# Shaping a nanobody interface against an Hsp90 activator homologue

The target was the Activator of Hsp90 ATPase homologue 1/2-like C-terminal domain-containing protein from Bacillales.

Target sequence: MDIITKMQVDVPRETVFEAFVDPEKIGGFWFSSSSERWEQGKTITLRYEEYDAELNINIERVEDNQLIAFTWGAHPITIQFEESEAGTVVTTTEKDFDTQDVKQLLGQKEGWVYMLSCLKVYLEHGVTIRAAIL

Starting nanobody, numbered sequentially along the chain: EVQLVESGGGLVQPGGSLRLSCAASGRTDSIDSMGWFRQAPGKGRELVASIETASGSTYYPDSVEGRFTISRDNAKRMVYLQMNSLRAEDTAVYYCAALDIFNPVKFRQYWGQGTQVTVSS

Predicted starting complex, target first:
Amino acid sequence: MDIITKMQVDVPRETVFEAFVDPEKIGGFWFSSSSERWEQGKTITLRYEEYDAELNINIERVEDNQLIAFTWGAHPITIQFEESEAGTVVTTTEKDFDTQDVKQLLGQKEGWVYMLSCLKVYLEHGVTIRAAIL
Amino acid sequence: EVQLVESGGGLVQPGGSLRLSCAASGRTDSIDSMGWFRQAPGKGRELVASIETASGSTYYPDSVEGRFTISRDNAKRMVYLQMNSLRAEDTAVYYCAALDIFNPVKFRQYWGQGTQVTVSS
Repeated sequence: MDIITKMQVDVPRETVFEAFVDPEKIGGFWFSSSSERWEQGKTITLRYEEYDAELNINIERVEDNQLIAFTWGAHPITIQFEESEAGTVVTTTEKDFDTQDVKQLLGQKEGWVYMLSCLKVYLEHGVTIRAAIL
Repeated sequence: EVQLVESGGGLVQPGGSLRLSCAASGRTDSIDSMGWFRQAPGKGRELVASIETASGSTYYPDSVEGRFTISRDNAKRMVYLQMNSLRAEDTAVYYCAALDIFNPVKFRQYWGQGTQVTVSS
């Protein structure tokens, strides 16, 4: 089972895509910082300062303004960016879940909805509501 | 869920030693780090040792550096705190902690229930 979460963000697709890949922007809605621009084939160091955590991800695929793919633990993740009349539909997909653990599935979905909500506020209103506490 | 159970606390004289143990159970394959915190009466909880799961890198604050050693046994899913040259100010409840990164947008800190260490003549 895949966890698929969608959010309409009322800014151009290029702006939404850049918020994820740009080290100067991602701290407004998700990880506190990233070590460099997210590009296909790179290993990116992420920091989550609220937890004093530092982690590496390998960026598996990037299609400019359309797709980012990487793996988190055992779960492949894609972030897709599609144009809409009002701006952009962002779709996150976290793959390969066992459907028997409903509480875990709900926790994952809650986190994605939270991050996409932070993204929406950050890009549409210039306000950072991101916090470590969910 | 992750569950942590501490043991090994007790009463010890100044200059003495104790070894604390923490048994981890449940879904532990996404634990990024484990550590020990302590809380003395009327004070906040402070980190005294941590160890990263992947690298094995350790951290200690100055107050315990050279006296405390964190170690692990991944096969038994255990983390240990060796405490040497104990002082009265080390008296506290000691908590095992684990940082779970299973959810990329929602990290979670798990805590044990604590074990009392008392350093007293």

All structures and changes in binding described here came from computation, not from measurement.

## The CDR3 loop

The first mutant combined the binder replacements P104Y, V105F and F107D, and its predicted affinity stood far below that of the starting design. P104 and V105 had nestled against target W112 and its neighbors, while F107 lay against target Y48, Y51 and W72. No reliable pose emerged, but two added rings may have crowded the site, and aspartate probably suited the aromatic patch poorly. The starting design remained the parent, the best design so far and the basis of the next mutant.

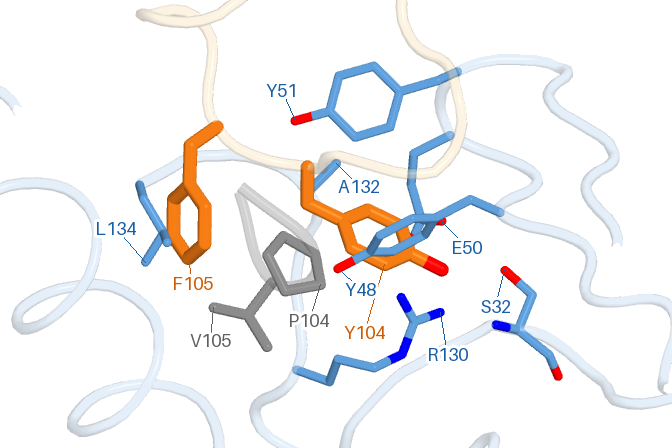
P104Y and V105F laid onto the parent's pose near target Y48, Y51 and L134, with old side chains gray, new ones orange and target residues blue. Dashes in these pictures mark polar contacts in a single prediction; the discussion ignores those that don't recur across predictions.

With L99I, I101G, F102Y and V105W, the binder's modelled hold loosened sharply, and the mutant could not be placed with confidence. Glycine removed a side chain that had rested on target W72, and tryptophan may have been too large for the valine's place beside target G111 and M115.

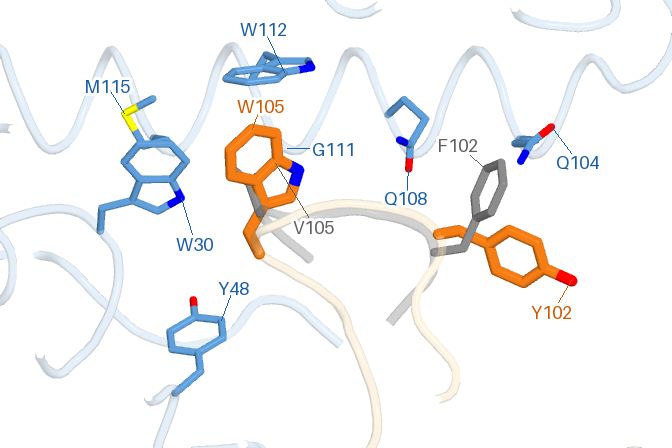
V105W and F102Y near target W30, Q108, G111 and M115.

For R27Y, I101V and F107L, the computed outcome was negative for binding. Y27 made no lasting contact, and V101 kept the backbone hydrogen bond to target W72. L107 still met target Y48 and Y51 but no longer reached A53, L55 or W72, suggesting that leucine covered this patch less well.

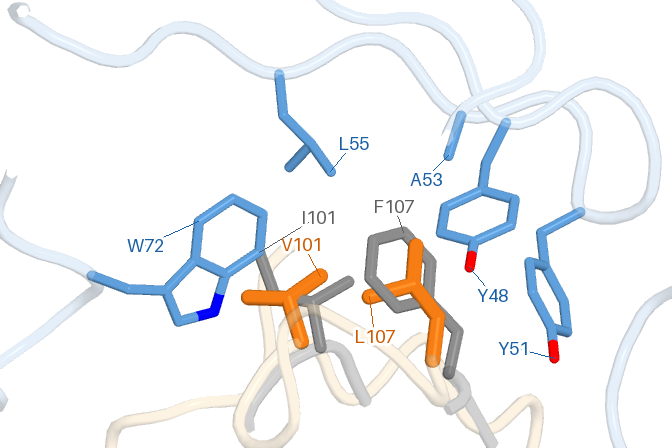
F107L and I101V near target Y48, Y51, L55 and W72.

After F102I and Q109T, predicted affinity rose above the parent's. F102 had lain against target H75, F97, Q104 and Q108, whereas I102 only grazed Q108. T109 formed a hydrogen bond to the backbone of target D52, where glutamine had made no stable contact. The binder also shifted, giving up some CDR3 contacts while its R45 gained a salt bridge to target D52, and its A54 and Y59 met target A74 and T43, respectively. This broader footprint may explain the gain. The mutant became the parent.

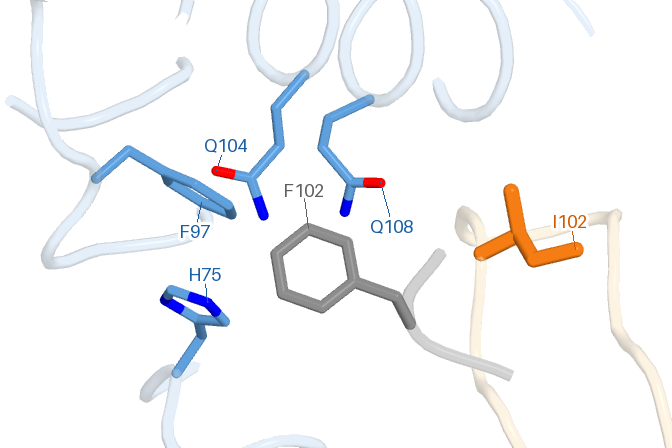
F102I near target H75, F97, Q104 and Q108.

With E52N, S55T, D100E and P104S, the predicted hold tightened. S104 kept proline's backbone hydrogen bond to target W30 and added bonds to the backbone of target G111 and W112, a role suited to a small hydroxyl side chain. N52 bonded to the backbone of target G73, where glutamate had merely brushed target N56. T55 scarcely reached the target, and E100 stayed free. The new hydrogen bonds plausibly helped, although none was tested alone. All four replacements were carried forward.

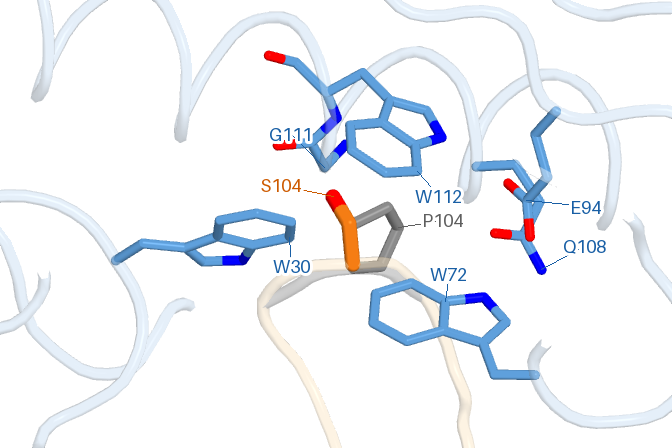
P104S near target W30, W72, G111 and W112.

The combination D32G, Y59G, I101V and V105R was computed to be strongly negative for binding, and gave no dependable pose. The glycines removed side chains that had touched target G73, T43 and N56. Arginine brought length and charge to the valine's largely nonpolar site among target Y48, Y114, M115 and I133, a likely mismatch.

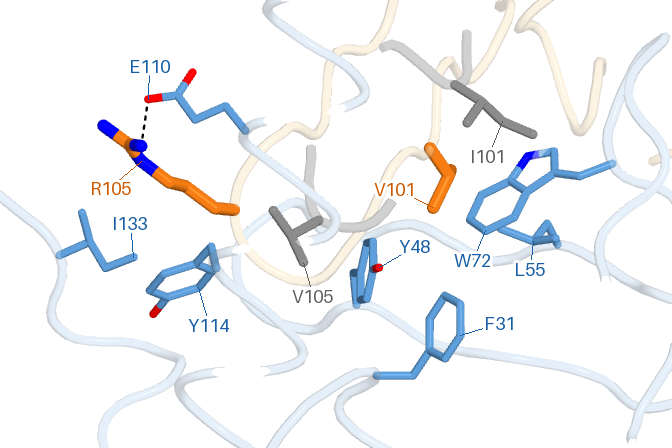
V105R and I101V near target Y48, W72, Y114 and I133.

Expected affinity after S30I, T55S, E100D and F107M stood below the parent's. The first three new residues made no steady contact. M107 gained target L55 but lost Y51, and binder L99 left target A53. A flexible methionine may have substituted poorly for a flat ring among aromatic neighbors.

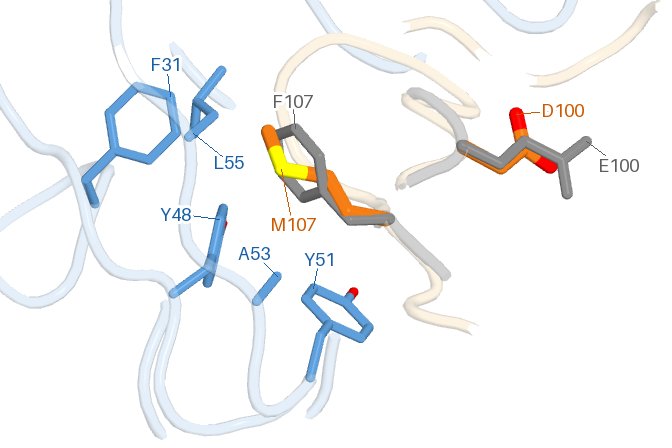
F107M and E100D with target F31, Y48, Y51 and L55.

With N103L, S104Y and K106R, the modelled grip weakened greatly, and no pose was trustworthy. Leucine could not reproduce the side-chain hydrogen bond from N103 to the backbone of target G107. Tyrosine probably overfilled the serine's space beside target W72 and W112, while the effect of replacing K106, which had leaned on target Y51 and I133, was unclear.

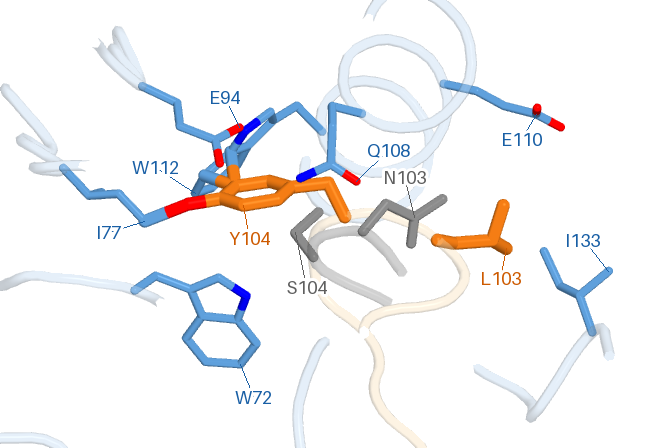
S104Y and N103L near target W72, Q108 and W112.

## The target's strands and the adjoining helix

For T53V, T55S, S104P and T109R, the computed effect on binding was strongly unfavorable. V53 and S55 made no stable contacts. Proline, lacking a hydroxyl, gave up the hydrogen bonds to target G111 and W112, and R109 lost the one to target D52. Binder N52 also lost its bond to target G73, so the penalty may have been shared among several polar contacts.

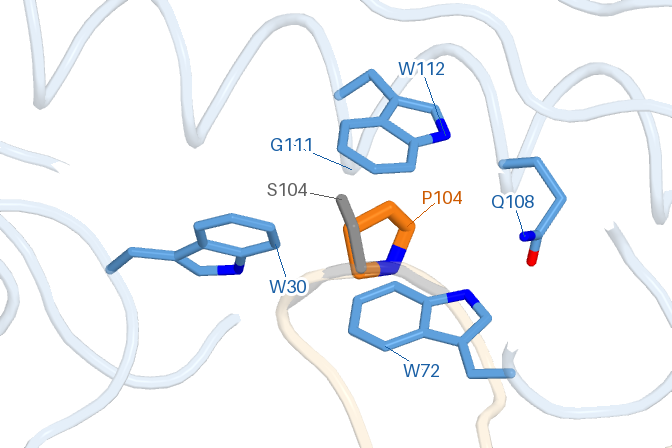
S104P near target W30, W72, G111 and W112.

After A54T and L99F, predicted affinity fell far below the parent's. T54 lost alanine's contact with target A74, and F99 lay along target D52, A53 and E54 instead of A53 and L55. New contacts formed along that strand, but binder D32 and N52 released target G73, and S104 left target W72. The larger side chains may have tilted the binder away from these sites.

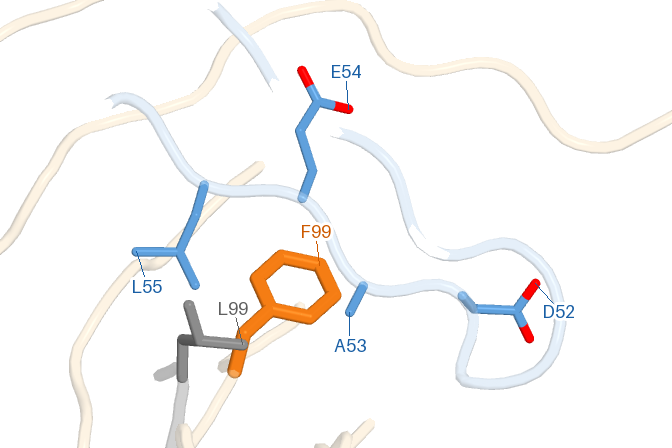
L99F near target D52, A53, E54 and L55.

With N52L, I102V, V105F and F107W, the expected hold loosened markedly. V102 preserved the parent's backbone hydrogen bond to target Q108, and both larger aromatics reached more of the target, F105 extending to C118 and W107 to L46. However, L52 could not bond to target G73, and binder S50 lost its bond to target N56. The extra packing apparently failed to compensate, or itself caused strain.

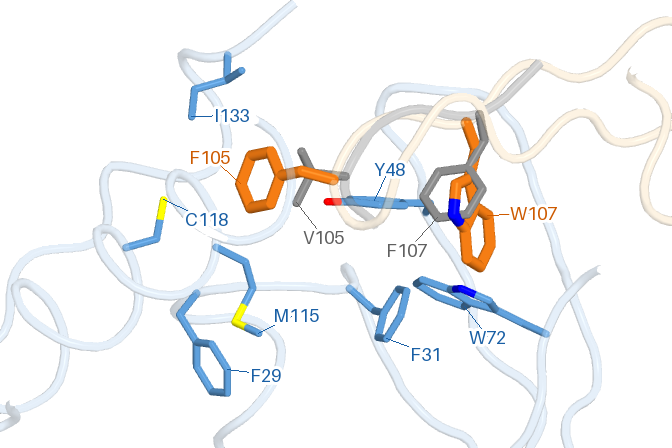
V105F and F107W near target F31, Y48, M115 and C118.

The pair A54V and S104N was computed to be negative for binding. N104 retained serine's hydrogen bonds, but V54 only skimmed target G73 and A74, and binder D32 and N52 both lost hold of G73. Added bulk at either position could have disturbed the fit.

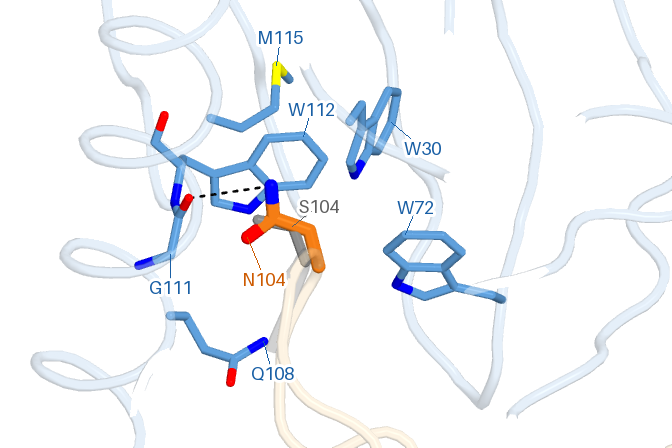
S104N near target W30, W72, G111 and W112.

## CDR1, CDR2 and neighboring contacts

Modelled affinity after Y59H and I102M lay below the parent's. The smaller ring of H59 kept target T43 but lost N56, and M102 lacked the backbone hydrogen bond to target Q108. Either loss may have mattered more than the contact that binder F107 gained with target W72.

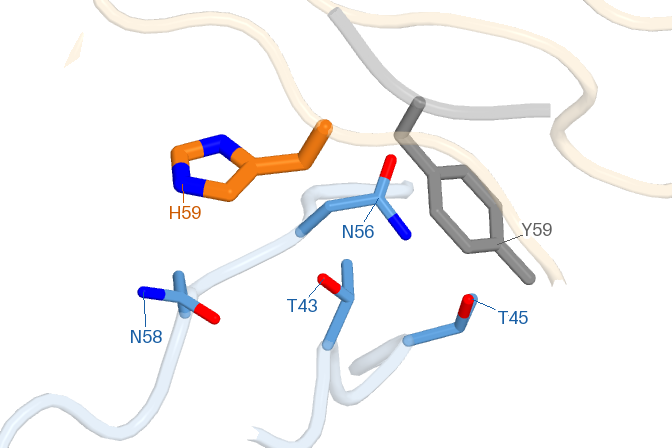
Y59H near target T43, T45, N56 and N58.

With D32L and I101F, the predicted hold slackened greatly. Binder position 32 moved its contact from target G73 to W72, which F101 also touched, as isoleucine had. Binder N52 lost its hydrogen bond to G73, perhaps because two hydrophobic side chains now crowded the adjacent tryptophan.

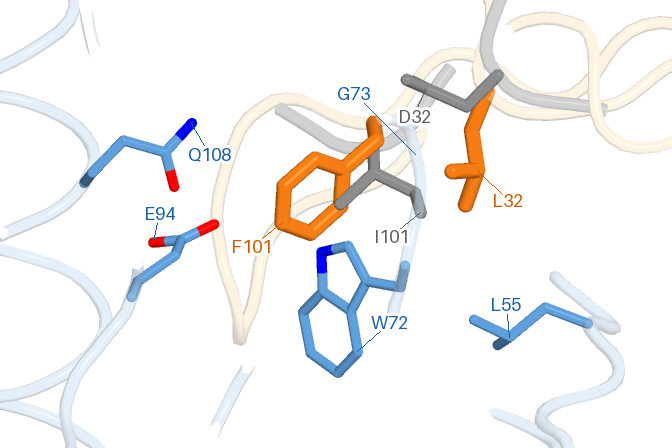
I101F and D32L near target L55, W72 and G73.

For D29F, S33Y and R108K, the computed outcome was positive for binding. Positions 29 and 108 had no lasting target contact before or after. Y33, much longer than serine, reached the backbone of target G73 with a hydrogen bond, and binder N52 settled against the same glycine, although binder S50 lost its bond to target N56. The tyrosine offered a plausible explanation but was not tested alone. All three replacements entered the parent.

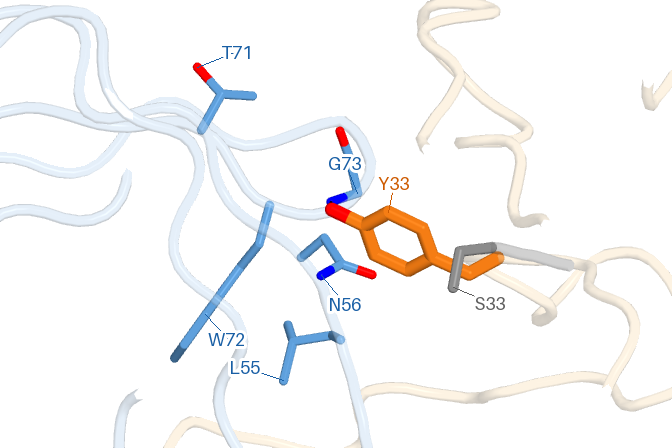
S33Y near target N56, T71, W72 and G73.

After N52L, A54T, Y59R and F107I, predicted affinity stood far below the parent's, and no convincing pose was found. Leucine removed the amide that had bonded to target G73. The other replacements altered residues resting on target A74, T43 and the aromatic patch around Y48, so several contacts probably suffered together.

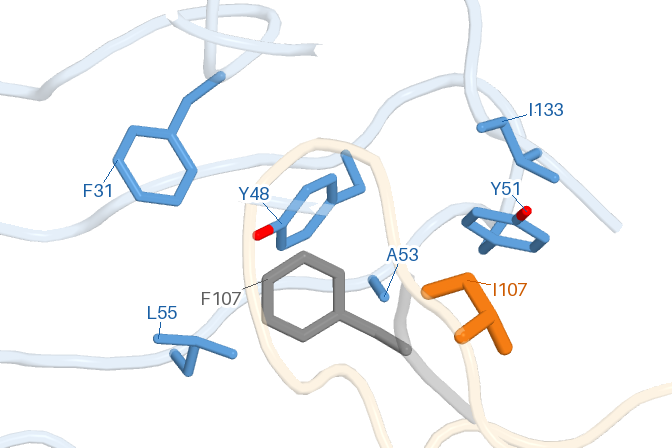
F107I near target F31, Y48, Y51 and A53.

## What the target wants from a binder

The best design carried D29F, S33Y, E52N, S55T, D100E, F102I, P104S, R108K and Q109T. It was predicted to bind far better than the starting nanobody, with a confidently modelled interface.

Final sequence: EVQLVESGGGLVQPGGSLRLSCAASGRTFSIDYMGWFRQAPGKGRELVASINTATGSTYYPDSVEGRFTISRDNAKRMVYLQMNSLRAEDTAVYYCAALEIINSVKFKTYWGQGTQVTVSS

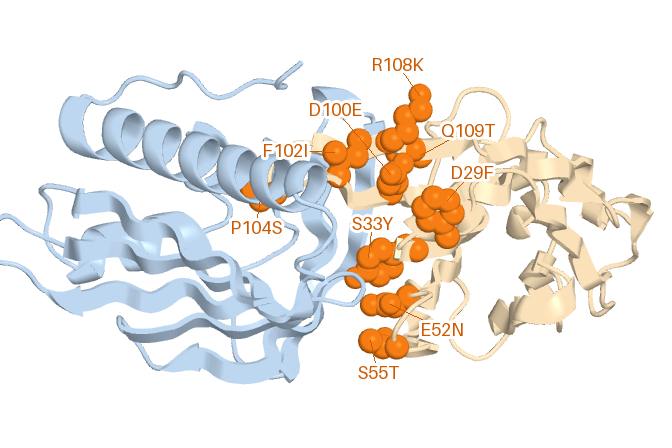
The final complex, with the target pale blue, the binder pale orange and side chains that differ from the start as orange spheres.

The predictions favored a closely fitted CDR3: a small hydrogen-bonding serine at 104 against target G111 and W112, a compact valine at 105 beside target Y114 and M115, and phenylalanine at 107 among target F31, Y48 and Y51. Aliphatic L99, I101 and I102 completed this core.

Around it, they favored polar groups that reached the target's backbone, with binder Y33 and N52 bonding to G73, N103 to G107, and T109 to D52. A small A54, an aromatic Y59 and the R45 salt bridge extended the binder's footprint.

They disfavored mutants with extra bulk at binder positions 54, 99, 104 or 105, charge at 105 or 107, or any tested substitute for F107, as well as every mutant that lost the bond from N52 to target G73. Because replacements always came in groups, these preferences remained inferences about individual positions.